# Nanobody mutations against an anti-sigma factor antagonist

The nanobody covered a largely hydrophobic surface on an anti-sigma factor antagonist from Gammaproteobacteria. Two helical stretches supplied mostly aliphatic side chains, while neighbouring loops offered charged groups and exposed backbone.

Target sequence: MNIQTTINRDQSLMRLNGRFDFNSHKTFRETYQQLLDDDSVKEIALDLAQVEYLDSSALGMLLQLKEKADSKRKVIKLKNCSQLARDVLAIANFDKLFEIS

Starting nanobody: QVQLQESGGGLVQPGGSLRLSCAASGFTSDDHVDSWVRQAPGEGREWVSTIISDVEWTYYADSVKGRFTIARDNVKNTLYLLMDSLKSDDTAVYYCARIPLGYSLKIYWGQGTQVTVSS

Predicted starting complex, target first:
Amino acid sequence: MNIQTTINRDQSLMRLNGRFDFNSHKTFRETYQQLLDDDSVKEIALDLAQVEYLDSSALGMLLQLKEKADSKRKVIKLKNCSQLARDVLAIANFDKLFEIS
Amino acid sequence: QVQLQESGGGLVQPGGSLRLSCAASGFTSDDHVDSWVRQAPGEGREWVSTIISDVEWTYYADSVKGRFTIARDNVKNTLYLLMDSLKSDDTAVYYCARIPLGYSLKIYWGQGTQVTVSS
Repeated sequence: MNIQTTINRDQSLMRLNGRFDFNSHKTFRETYQQLLDDDSVKEIALDLAQVEYLDSSALGMLLQLKEKADSKRKVIKLKNCSQLARDVLAIANFDKLFEIS
Repeated sequence: QVQLQESGGGLVQPGGSLRLSCAASGFTSDDHVDSWVRQAPGEGREWVSTIISDVEWTYYADSVKGRFTIARDNVKNTLYLLMDSLKSDDTAVYYCARIPLGYSLKIYWGQGTQVTVSS
């Protein structure tokens, strides 16, 4: 999985491309940890439009990110969720944890 | 054919306990999200609990937290909801739901089991 990161003032975006699975763990964590440690960043948006595959490990990584972001009072947004992601988020009630667009 | 089949519902007094079961068959993937959802008469569906066992994560609605426990037995391919300290507000039809993860995400629903909490 490849991640492209952009920052505009207090808003950041992680654009995910490919398979969001167990093998993505290190890349995903290293990327979001840099944003969590940046005091100027208030929002981390995840662009899921190019995610082709999603497993339970990916869901665990999203939950861990949410927990860490809450402790630093940062907002997590999920953007451009494919149909692949929307049904998982709805039935798991993740729309109460994340702002989804 | 994939199937989800709930059982264990019934009539119980306030403060009582029930264990709901959801037997899964015909699924080819071991990687899925499992949830319980309930619907009281005249109301919409209310999410109850979700389990993602591969990451040992469980999550509960505030209305049931501390009283209900979701569990999964992967050997029997069965999802459970252990309900303690039942209240009249818990009266509903309880459905299990499964989403097999991967490339295709479809929600599979059981037919529901009635739980009635009444003296």

All structures were computed, and every outcome describes the predicted quality of an interface that no experiment has tested. Numbering runs sequentially along each chain and follows no antibody scheme. Each step was compared with the template, meaning the best design up to that point.

## Step 1: D31T

D31T, in CDR1, brought a predicted loss. Asp31 had hydrogen-bonded to the side chain and backbone of target Ser56, despite lying near the like charge of Asp55. The variant could not be placed reliably, so its contacts were unknown; branched threonine may have been unable to reproduce those bonds.

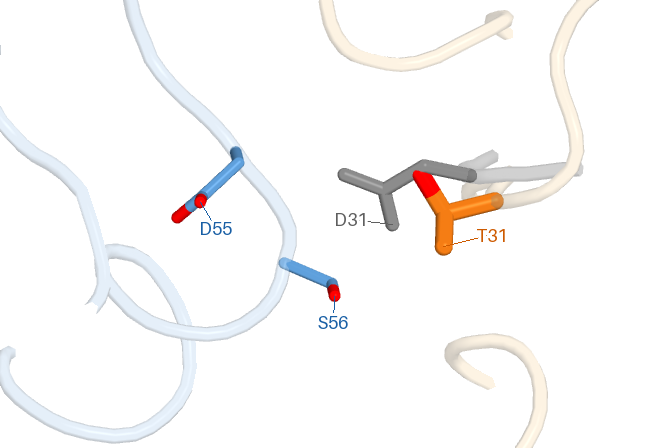
D31T overlaid on the template's pose near Asp55 and Ser56, with the old side chain gray, the new one orange and target residues blue. Only one of the repeated predictions is pictured each time, with dashes for its possible hydrogen bonds; some don't hold up in repeat predictions, and the text doesn't count them.

## Step 2: G102Q and Y103F

With G102Q and Y103F in CDR3, the modelled interface deteriorated sharply, leaving no dependable pose. Gly102 had made a backbone-to-backbone hydrogen bond with target Leu54, while Tyr103 bonded to target Arg19 and rested against Tyr53. Glutamine restricts backbone shape and phenylalanine lacks the hydroxyl, so either could have been responsible.

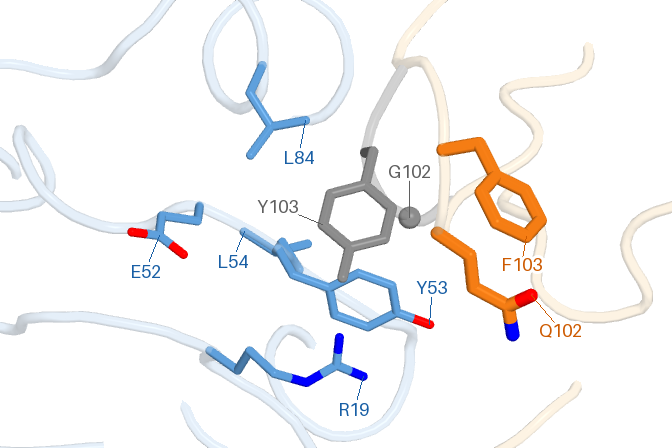
G102Q and Y103F overlaid on the template's pose near target Arg19, Tyr53 and Leu54.

## Step 3: I107V

I107V, in CDR3, left the prediction level and was not kept. The shorter valine still reached target Ile91 but no longer Asp87. Elsewhere, binder Tyr59 lost touch with target Leu97.

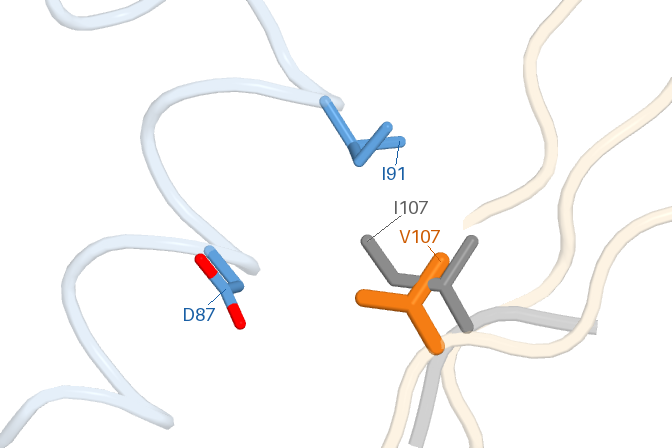
I107V beside target Asp87 and Ile91.

## Step 4: L105P

Neither a predicted gain nor a loss followed L105P in CDR3. Proline retained leucine's contact with target Val88 but gave up Leu84, and binder Thr50 gained a hydrogen bond to the target's Ile91 backbone. The template stood.

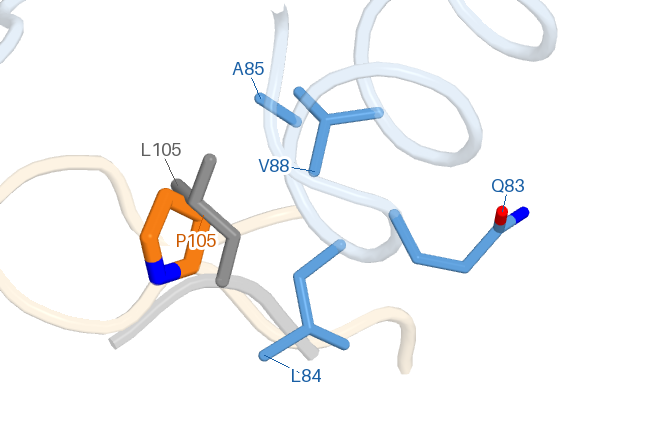
L105P near target Leu84, Ala85 and Val88.

## Step 5: D54S

The modelled interface held steady under D54S in CDR2, which was not adopted. Serine hydrogen-bonded to target Ser56 as aspartate had, suggesting that the charge was dispensable. Binder Thr50 again picked up the backbone of target Ile91.

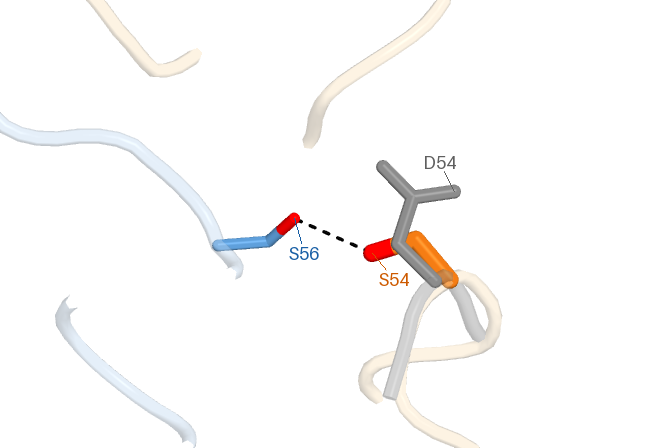
D54S next to target Ser56.

## Step 6: D54S and P100V

Combining D54S with P100V gave a predicted gain, and both entered the template. Ser54 kept the bond to target Ser56, while neither proline nor valine at CDR3 position 100 touched the target consistently. Binder Asp31 gained contact with target Asp55, and binder Ile52 lost target Ser56. Since D54S alone had been neutral, removing proline probably mattered, perhaps by letting CDR3 settle differently.

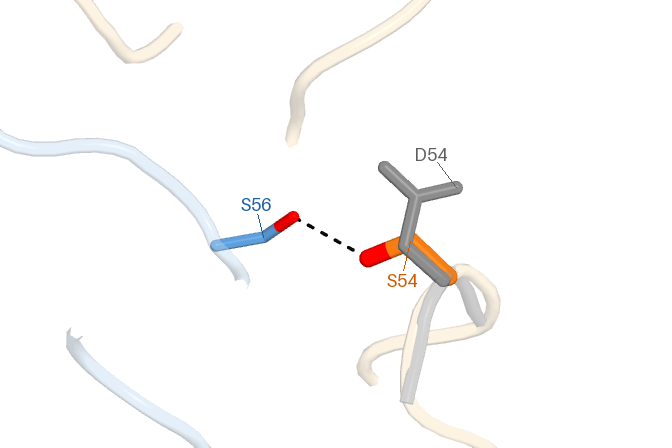
The D54S mutation of this pair, with target Ser56.

## Step 7: L105M

L105M made no appreciable difference to the prediction, so leucine stayed. Both side chains lay against target Leu84, Ala85 and Val88, as suits hydrophobic residues of similar size.

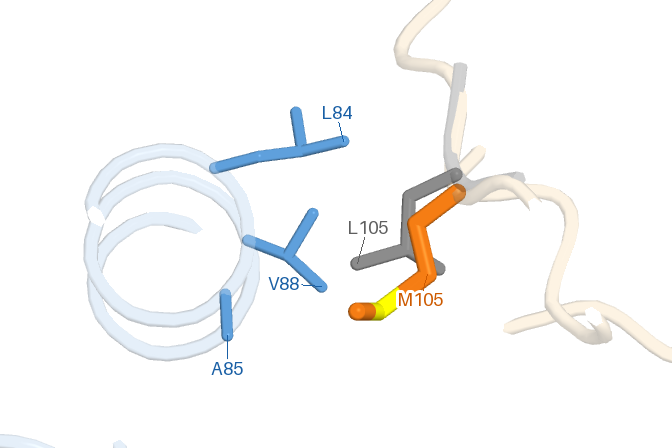
L105M against target Leu84, Ala85 and Val88.

## Step 8: D31N

D31N was neutral in the model and was set aside. Asparagine removed the like charge beside target Asp55 and kept the bond to the Ser56 backbone, but lost the one to its side chain. These effects may have cancelled. Binder Ile52 also regained contact with target Ser56.

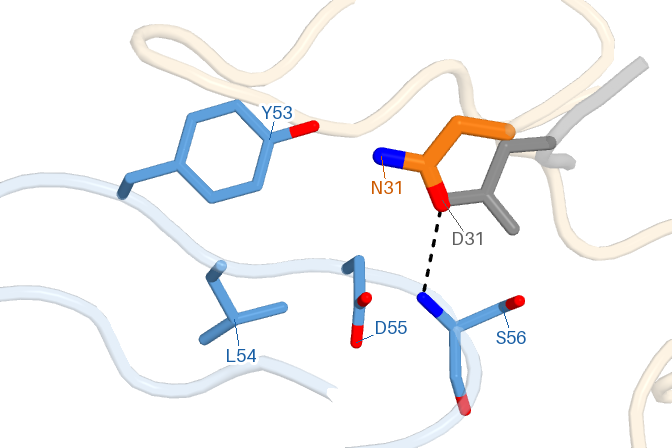
D31N near target Asp55 and Ser56.

## Step 9: L105W

After L105W the modelled interface was about as good as before, and the template was retained. Tryptophan kept target Ala85 and Val88, left Leu84, and reached Leu54 and Leu89. The site apparently had room for a large ring without rewarding it.

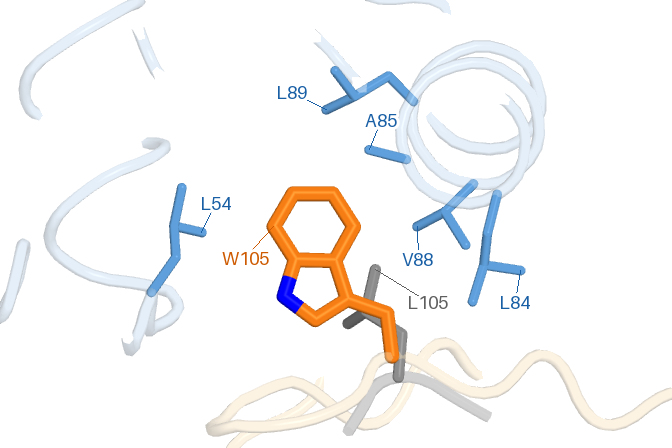
L105W among target Leu54, Ala85, Val88 and Leu89.

## Step 10: S54D

The reversion S54D produced no predicted change, and serine remained. Either residue hydrogen-bonded to target Ser56. Because this variant differed from the start only by P100V, it pointed to that mutation as the source of the gain in step 6.

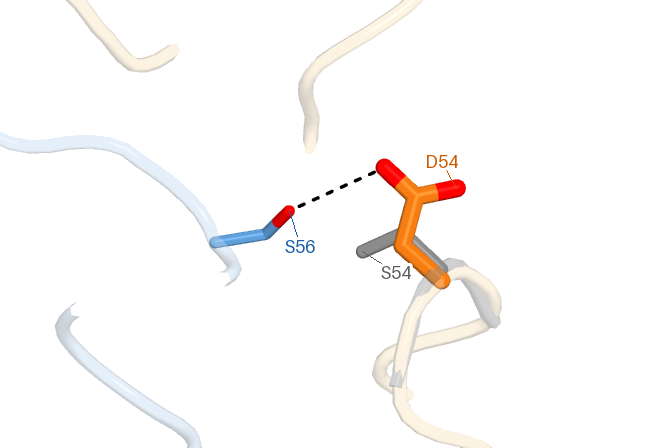
S54D next to target Ser56.

## Step 11: W57I

The modelled interface improved with W57I in CDR2, which was carried forward. Isoleucine touched target Leu63 as tryptophan had, but its neighbours gained contacts: binder Ile52 with target Ser56, binder Val55 with target Ser57, and binder Tyr59 with the target's Ala92 backbone through a hydrogen bond. Less bulk plausibly let CDR2 sit closer.

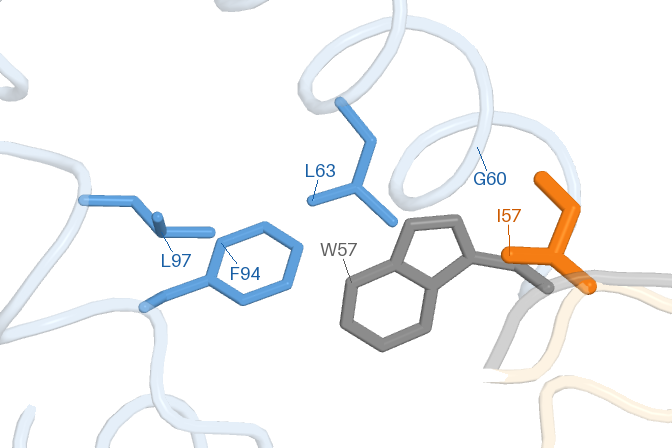
W57I facing target Gly60, Leu63, Phe94 and Leu97.

## Step 12: L105Y

L105Y yielded a predicted gain and joined the template. Leucine had touched target Ala85 and Val88 in this background, and tyrosine added Leu84. Binder Val33 and Ile57 also met target Ser56 and Gly60, respectively. Better overall seating may have contributed; ring size alone was an unlikely cause, given the earlier tryptophan result.

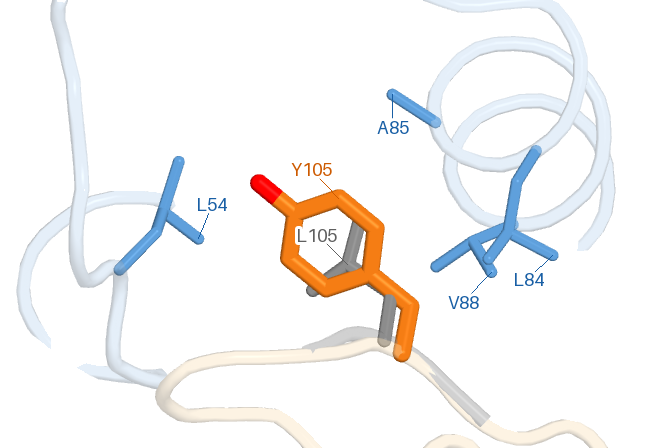
L105Y over target Leu84, Ala85 and Val88.

## Step 13: L101V

A predicted loss came from L101V in CDR3, and it was discarded. Leucine had spanned target Leu54, Asp55, Ser56 and Leu59. Valine reached only Asp55 and Ser56, apparently being too short for the hydrophobic part of that patch.

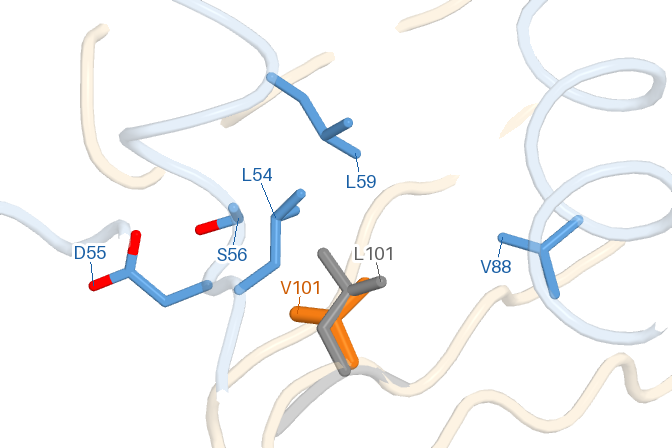
L101V beside target Leu54, Asp55, Ser56 and Leu59.

## Step 14: I107V

On the current template, I107V improved the modelled interface and was kept. Valine preserved contact with target Val88 and Ile91 while shedding Asp87. Withdrawing a nonpolar group from a carboxylate may have helped, but that also happened in the neutral step 3, so the effect seemed to depend on the intervening mutations.

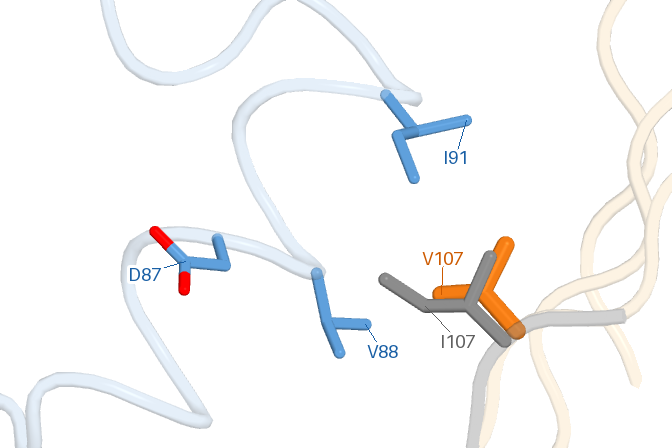
I107V beside target Asp87, Val88 and Ile91.

## Step 15: D31N and T50S

D31N together with T50S in CDR2 made the modelled interface deteriorate, and neither was retained. Asn31 kept the hydrogen bonds to target Ser56, but Ser50 only grazed target Ala92, where threonine had rested. Binder Ser35 lost its hold on target Ile91, and binder Val33 left target Ser56; new contacts elsewhere did not compensate. The earlier neutrality of D31N cast suspicion on T50S, although that mutation was never tried alone.

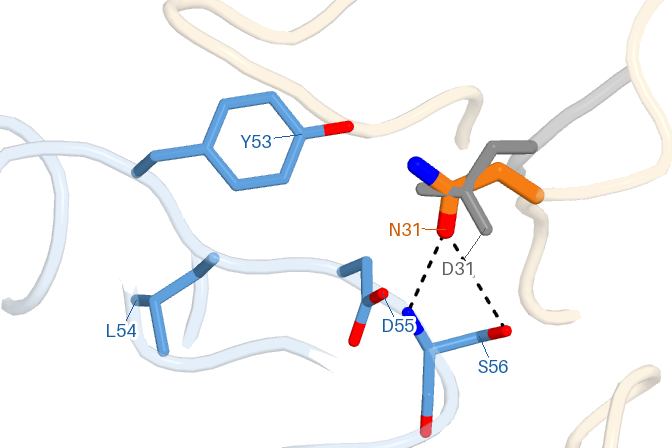
The D31N mutation of this pair, near target Asp55 and Ser56.

## Step 16: Y105K

Y105K matched the template in the prediction, and tyrosine stayed. Lysine kept target Ala85 and Val88, added Leu84 and hydrogen-bonded to the Glu52 backbone. Its long aliphatic stem probably stood in for the ring.

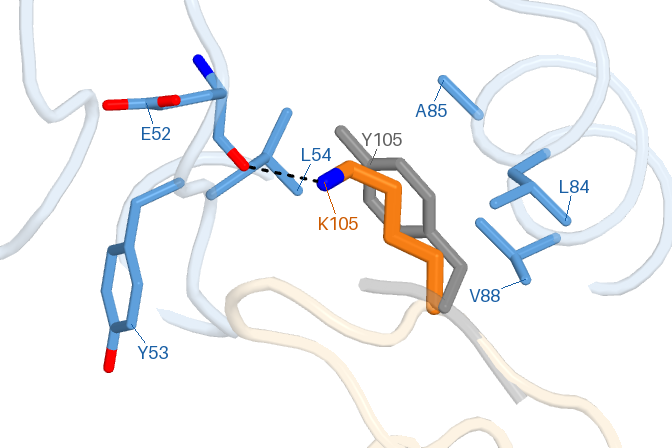
Y105K with target Glu52, Leu84, Ala85 and Val88.

## Step 17: V33Y and S35I

The CDR1 pair V33Y and S35I led to a predicted loss and was dropped. Tyr33 exchanged valine's contact with target Ser56 for Leu59, Ile91 and Ala92, and bonded to the Val88 and Ala92 backbones. Ile35, however, scarcely met target Ile91 and could not replace serine's hydrogen bond. Binder Tyr59 also lost target Leu63 and its bond to Ala92. The added bulk may have displaced neighbours, though neither mutation was isolated.

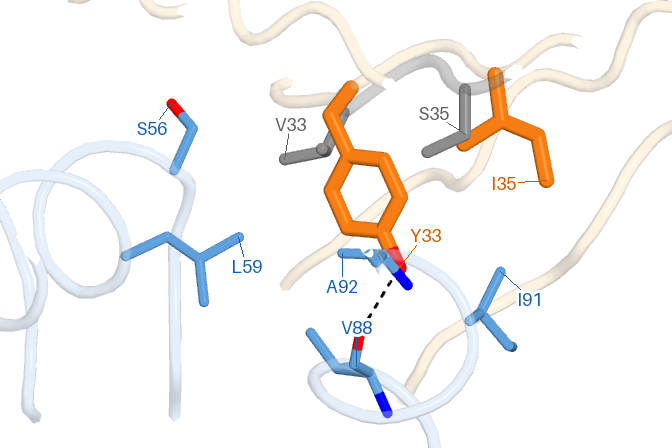
V33Y and S35I facing target Ser56, Leu59, Val88, Ile91 and Ala92.

## Step 18: L101F

L101F caused a large predicted loss and was not adopted. Phenylalanine touched the same target residues as leucine, but binder Gly102 lost its backbone bond to target Leu54, and binder Asp31 no longer pressed against target Ser56. The ring may have wedged CDR3 away from the target.

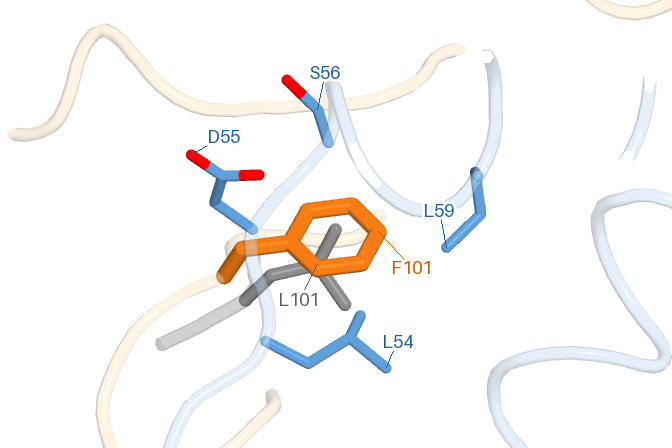
L101F beside target Leu54, Asp55, Ser56 and Leu59.

## The final design

The best design came from step 14 and carried D54S, W57I, P100V, L105Y and I107V. It showed a large predicted gain over the start, with a confidently modelled interface.

Final nanobody: QVQLQESGGGLVQPGGSLRLSCAASGFTSDDHVDSWVRQAPGEGREWVSTIISSVEITYYADSVKGRFTIARDNVKNTLYLLMDSLKSDDTAVYYCARIVLGYSYKVYWGQGTQVTVSS

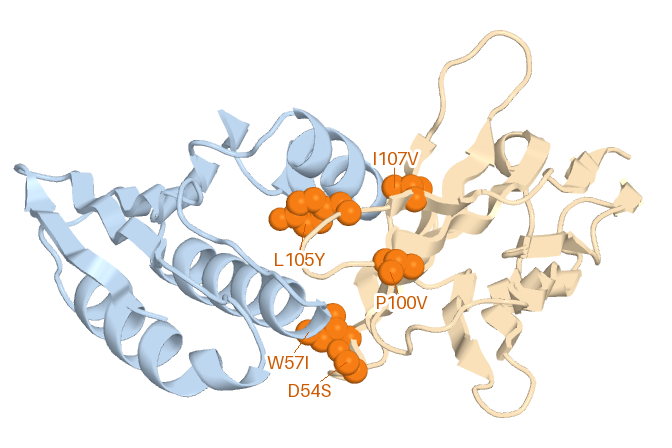
The final complex, with the target pale blue, the binder pale orange and the mutated side chains as orange spheres.

## What the target wants from a binder

Along target residues 53–59, the predictions favored a close fit: leucine at binder position 101, where smaller and larger replacements both fared worse, followed by Gly102 and Tyr103 for hydrogen bonding. Target Ser56 was well served by aspartate or asparagine at binder position 31 and serine or aspartate at 54.

Around target Val88, Ile91 and Ala92, the favored design supplied hydrophobic Ile99, Val107 and Trp109, supported by small, polar Ser35 and Thr50. The models also preferred isoleucine to tryptophan at binder position 57 and valine to proline at 100. Position 105 was tolerant, with tyrosine ahead of leucine and lysine comparable to tyrosine.

The predictions argued against threonine at 31, resizing Leu101, and the pairs G102Q/Y103F, D31N/T50S and V33Y/S35I. Several of those losses coincided with broken hydrogen bonds to the target's backbone, which appeared more valuable to preserve than extra contacts were to add.